# Side-chain swaps in a minibinder against a Psychrobacillus Rhs protein

The target was the type IV secretion protein Rhs from Psychrobacillus, possibly a single domain of it.

Target sequence: MNKLKNAIQNNTFNVDELSEIRKEMADLGITKVYDEALIKIDFGKYLRGLMGDPPSAMINPHAHHILFKKGLGQKQQELVREGQEILRRYGVDPIIGVENLVWAPNAVTGQHSLDALKEVVARLRAIEAIDGDFDDIVETLNDLGDIASTR

Starting binder sequence: HLAGLTPEEREALRRLEELIETVERLFLSRIELLEQAADETDERRKRELIRRARNAAALILQTIRRYKRQAARLHRELQERIRAAIREFRQ

Co-folded model of the target and the binder:
């Protein structure tokens, strides 16, 4: 088992266990409690525990959600909700799933723009439209994460 | 305000609500314990916090299973009362 898988298994947040609990809470109609609690965790510490330190050359790194964990305003939030539903259908937890997280420089301009969000959601829609699979979703997230980490 | 429910059925609904509230409380407690463990530098205390968080997760899943069993039982009892009422109406 590689070091990344071992770090995920040894992290205090077991992603598979938490995702299973969310599915069970969905049967009770209370996923809002899950989402609101998890959106508030310190993702810098979380990602460091899962993936190790950010690249040493990266200026002011932060843990960045490739598909934003929440939107600013109604239009962004509608797109975030749609993208998160796509990720969940493909087995990616949009809040704590490492597939949706990347180290990115703490750049202010454009990183959380509506245009960036539209691009992410459009890419996810495209994969769903061609009946893609989990690997297609992860590959697209990796590509989008590379873009976000170079802004 | 479900008209036509017996006192026993209303009590069963109250118990189901209590189970939901218990799940919510346990989940929030688990997240807090995991956050504390992530901040903890003493390995013994960190392991204790993780153990308590795992206990909370087990209780969450147990409580959800109890909810599902009690909800299914209430559903079946309601269906039987409705079927019995329909049979009496046809007579």

All structures and binding effects described here were computed, and would need to be confirmed by experiment.

## Mutant 1: L34->Q/A37->S/I50->Y/K68->N

Within the binding region of the binder, L34->Q/A37->S/I50->Y/K68->N was predicted to strongly disfavor binding relative to the starting design. Binder L34 had rested against target T12 and F13, while binder I50 and, faintly, binder A37 also met that threonine. Binder K68 had formed salt bridges with target E24 and D27.

The mutant could not be placed reliably on the target, so its new contacts were unknown. Losing the lysine's charge or crowding the target loop with tyrosine could have been responsible, but the effects were inseparable. The starting design remained the running best.

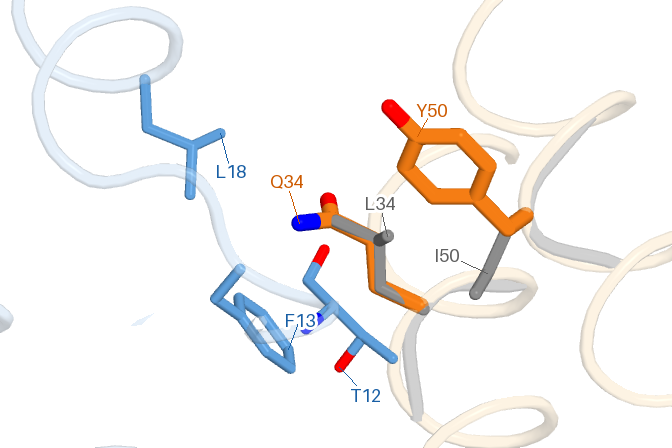
Binder swaps I50->Y and L34->Q overlaid on the earlier pose near target T12, F13 and L18, with old side chains gray, new ones orange and target residues blue. The close-ups each come from a single predicted structure, whose polar contacts are dashed; a bond that most other predictions lack is treated as absent in the text.

## Mutant 2: L34->N/L61->F

The L34->N/L61->F change seemed to help predicted binding. In the binder's second helix, L61 had only grazed target I21 and E24, whereas F61 lay against target E17, E20, I21 and E24. In the first helix, binder N34 kept the contact with target F13 and added a hydrogen bond to the backbone of target T12. Binder V23 also reached target L28, and binder I60 reached target I21.

The larger ring plausibly covered the isoleucine and the glutamates' carbon stems more fully, while the amide suited an exposed loop backbone. Neither swap was tested alone, and both passed into the running best.

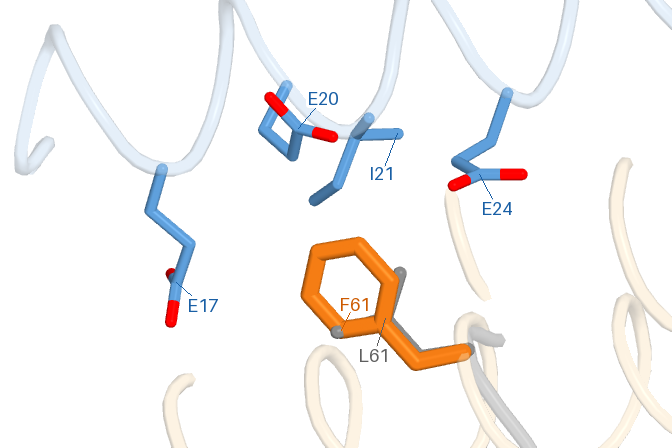
Binder swap L61->F beside target E17, E20, I21 and E24.

## Mutant 3: I20->K

The I20->K mutation boosted the computed affinity for the target. Isoleucine and lysine at this first-helix position both leaned on target L28 and I30, and binder V23 lost its contact with target L28. Lysine can lay its methylene chain on a hydrophobic surface while leaving its charge in water, but the contacts did not explain the gain. K20 was carried forward.

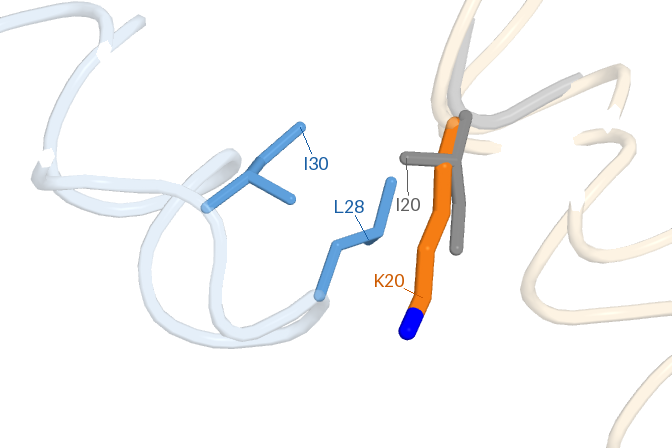
Binder swap I20->K beside target L28 and I30.

## Mutant 4: K20->R/N34->E/D39->A/K68->L

Versus the running best, the K20->R/N34->E/D39->A/K68->L variant was predicted to be much the weaker binder. No dependable bound arrangement emerged. The swaps removed the charges that had paired binder D39 with target K45 and binder K68 with target E24 and D27. They also replaced the asparagine bonded to the backbone of target T12 and the lysine lying on target L28 and I30. The loss of polar pairings was a plausible cause, although no single swap could be blamed. None was kept.

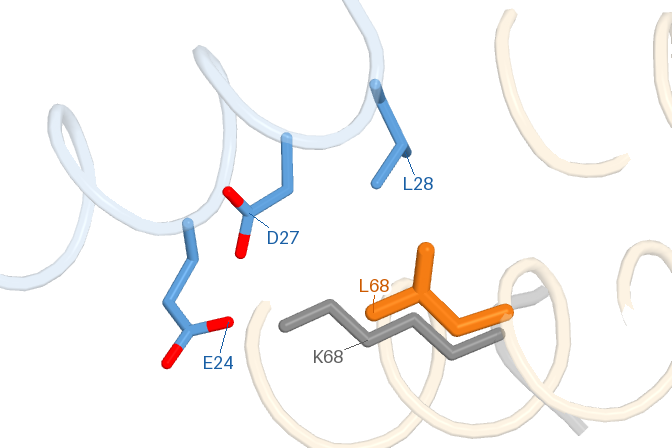
Binder swap K68->L overlaid on the earlier pose near target E24, D27 and L28.

## Mutant 5: E24->R/F27->L/Y67->H/K68->R

Introducing E24->R/F27->L/Y67->H/K68->R gave far looser predicted binding, with no trustworthy complex. Binder F27, in the first helix, had nestled among target I21, M25, V33, Y34 and L38. Nearby, binder E24 had touched target I30 and V33, and binder Y67 had covered target L28.

Leucine may have underfilled the hydrophobic pocket, and histidine offered less nonpolar surface than tyrosine. Arginine preserved the charge of binder K68 but changed its shape. Any of these swaps could have contributed, and the running best stood.

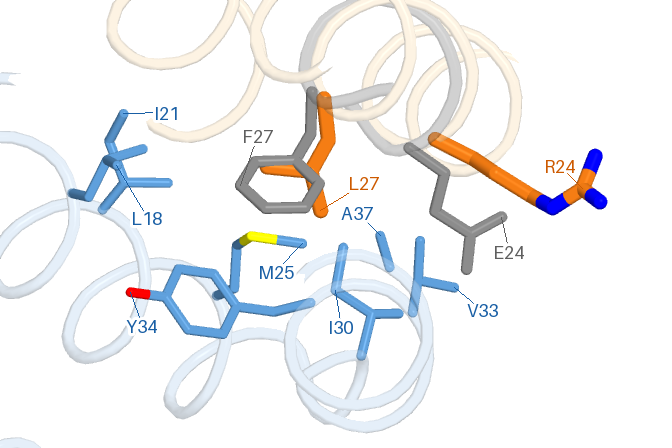
Binder swaps F27->L and E24->R overlaid on the earlier pose near target I21, M25, I30, V33 and Y34.

## Mutant 6: F27->Y/E35->N

In the binder's first helix, F27->Y/E35->N heavily disfavored binding in the prediction and left the binding geometry unresolved. Binder E35 had only brushed target F13, I41 and D42, so suspicion fell on the swap at F27. Tyrosine's hydroxyl would be costly to bury in a hydrophobic pocket without a hydrogen-bond partner, though this pair did not isolate that effect. Both swaps were dropped.

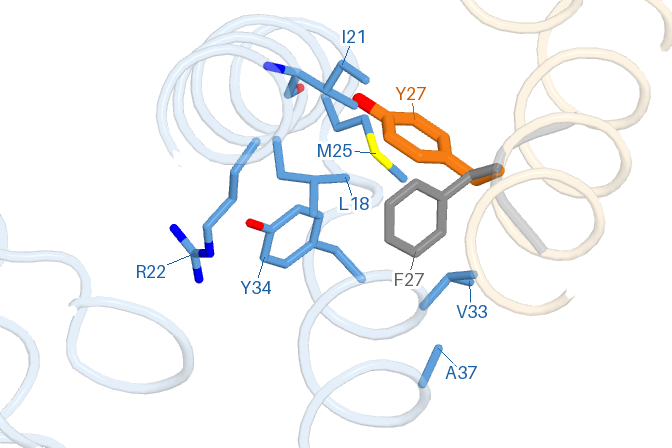
Binder swap F27->Y overlaid on the earlier pose near target L18, I21, R22, M25 and Y34.

## Mutant 7: F27->R/A38->I

The F27->R/A38->I change seemed to hurt badly in the modelling, which found no convincing placement for the binder. Arginine put a charge where binder F27 had met the target's nonpolar pocket. Isoleucine added bulk where binder A38 had lightly touched target F13. The charge looked the likelier problem, and neither swap was retained.

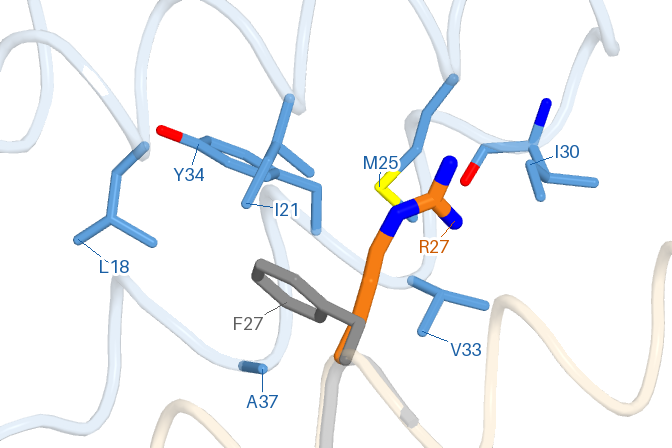
Binder swap F27->R overlaid on the earlier pose near target L18, I21, M25, V33 and Y34.

## Mutant 8: L28->H/I64->T

The L28->H/I64->T mutation severely compromised predicted affinity. Binder L28 had sat against target V33, and binder I64, on the other helix, against target E24 and L28. The new contacts could not be assigned. Both replacements were more polar, so they may have weakened the hydrophobic contact surrounding binder F27. The running best was unchanged.

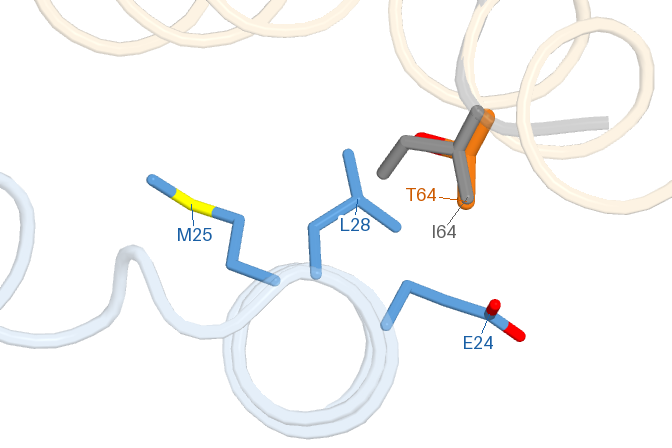
Binder swap I64->T overlaid on the earlier pose near target E24, M25 and L28.

## Mutant 9: E35->Q

Versus the running best, the E35->Q variant was expected to be about as good a binder. Binder E35 had skimmed target F13, I41 and D42, and Q35 settled against target I41. Removing a negative charge near the target's aspartate brought no clear benefit, suggesting that charge mattered little here. E35 stayed.

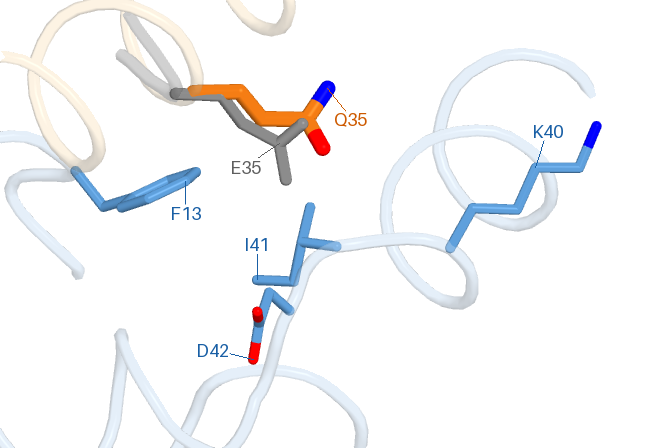
Binder swap E35->Q beside target F13, K40, I41 and D42.

## Mutant 10: A84->E

With A84->E introduced, predicted binding held steady. Neither alanine nor glutamate at this position, late in the binder's second helix, made lasting contact with the target, which probably explained the indifference. The swap was not adopted.

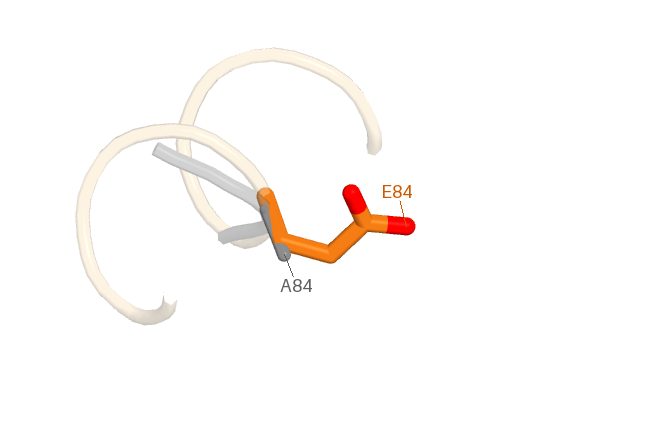
Binder swap A84->E, with no target residue near enough to be drawn.

## Mutant 11: F27->R

On its own, F27->R within the binding region was computed to strongly disfavor binding. The phenyl ring had fitted among target I21, M25, V33, Y34 and L38, and with arginine in its place no reliable complex was found. This swap was therefore sufficient for a loss like that of mutant 7, presumably because the pocket could not compensate for stripping water from a charged group. F27 stayed.

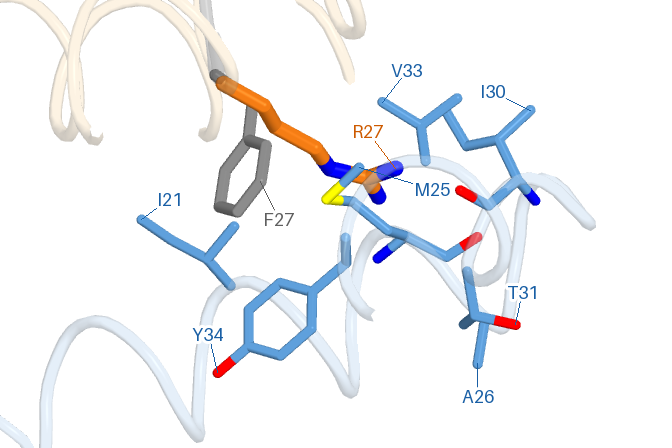
Binder swap F27->R overlaid on the earlier pose near target I21, M25, I30, V33 and Y34.

## Mutant 12: F27->M/I50->T

The F27->M/I50->T change appeared to hurt predicted binding greatly, leaving the binder's position uncertain. Methionine is hydrophobic, but its flexible chain may have been a poor substitute for a flat ring. Binder I50 had contacted target T12, however, and its replacement could also have mattered, as in mutant 1. Both swaps were set aside.

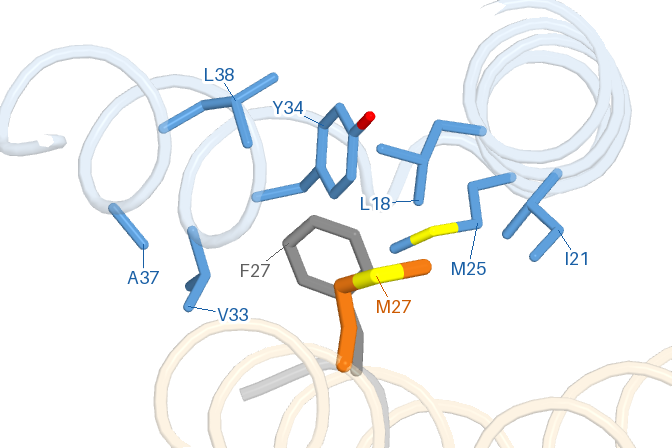
Binder swap F27->M among target L18, I21, M25, V33, Y34, A37 and L38.

## Mutant 13: L28->P/R30->L/D39->E/A57->T

The L28->P/R30->L/D39->E/A57->T mutation raised the modelled affinity. Binder P28 kept leucine's contact with target V33 and added target A37. Binder T57 rested on target E17, where alanine had only grazed target E17 and I21. Binder F27 gained target L18 and A37 while leaving V33, and binder V23 gained target M25.

There were losses too. Binder R30 had formed a salt bridge with target E17, hydrogen-bonded to the backbone of target F13 and touched target L18, whereas L30 merely brushed target L18 and I21. Binder E39 touched target K45 without the former salt bridge. Binder N34 lost its hydrogen bond to target T12, and binder K20 parted from target L28.

A better nonpolar fit around binder F27 may have outweighed these losses. Proline usually disturbs a helix, and might here have adjusted how it lay, but no swap could be credited individually. All four entered the running best.

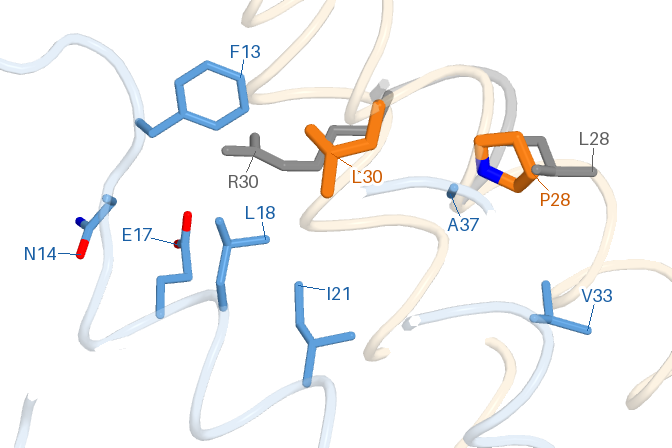
Binder swaps R30->L and L28->P beside target F13, E17, L18, I21, V33 and A37.

## Mutant 14: A3->E/L59->A

Against the running best, the A3->E/L59->A variant was predicted to bind about equally well. Binder position 3 lay in a loop and position 59 in the second helix, and neither engaged the target consistently before or after the swaps. They were not carried forward.

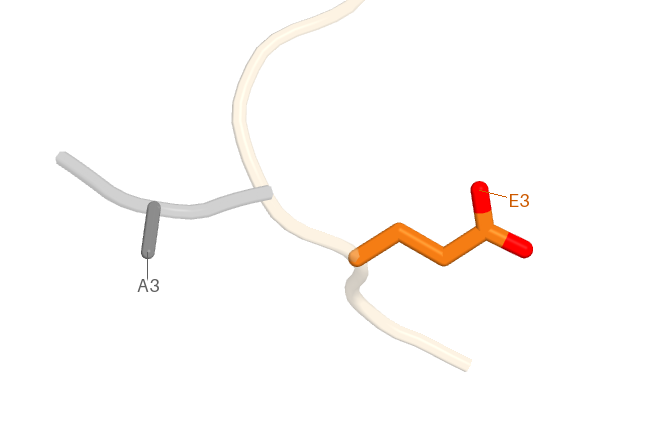
Binder swap A3->E, with the old binder overlaid on the new pose and no target residue close enough to be drawn.

## Mutant 15: E35->Q/Q91->N

Introducing E35->Q/Q91->N left computed binding essentially steady. Binder E35 by now touched target I41 and hydrogen-bonded to the backbone of target D42. Q35 preserved both interactions and added target F13, again suggesting that acid and amide were interchangeable here. The binder's terminal residue 91 made no persistent contact in either form. Neither swap was kept.

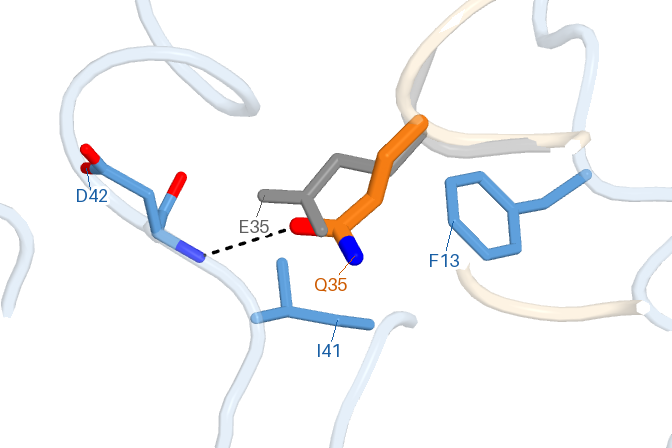
Binder swap E35->Q beside target F13, I41 and D42.

## The design carrying I20->K/L28->P/R30->L/L34->N/D39->E/A57->T/L61->F

The best design overall was mutant 13, which inherited the swaps of mutants 2 and 3. It was predicted to bind far better than the starting design, with a confidently modelled interface.

Final binder sequence: HLAGLTPEEREALRRLEELKETVERLFPSLIELNEQAAEETDERRKRELIRRARNATALIFQTIRRYKRQAARLHRELQERIRAAIREFRQ

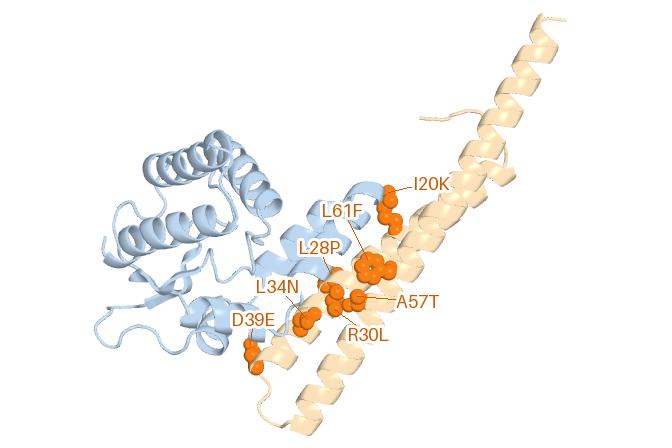
The whole final complex, with the target pale blue, the binder pale orange and side chains that differ from the start as orange spheres.

## What this target wants from a binder

Above all, the predictions favored phenylalanine at binder position 27, in the pocket formed by target L18, I21, M25, Y34, A37 and L38. Nonpolar contacts from binder V23, P28, I31, I64 and Y67 surrounded it. The favored design also placed an aromatic F61 over target I21 and its neighboring glutamates, a lysine at position 20 by target I30, a small amide at position 34 by target F13, and a positive K68 opposite target E24 and D27. Of these, only K20 was tested alone. Binder position 35 accepted glutamate or glutamine.

The clearest thing to avoid was arginine at binder position 27. Leucine, methionine or tyrosine there, replacements of binder I50 or K68, and more polar residues at binder positions 28 and 64 all accompanied large predicted losses, though always in combination. Salt bridges to target E17 and K45 appeared dispensable when packing grew elsewhere, and swaps away from the interface offered no predicted gain.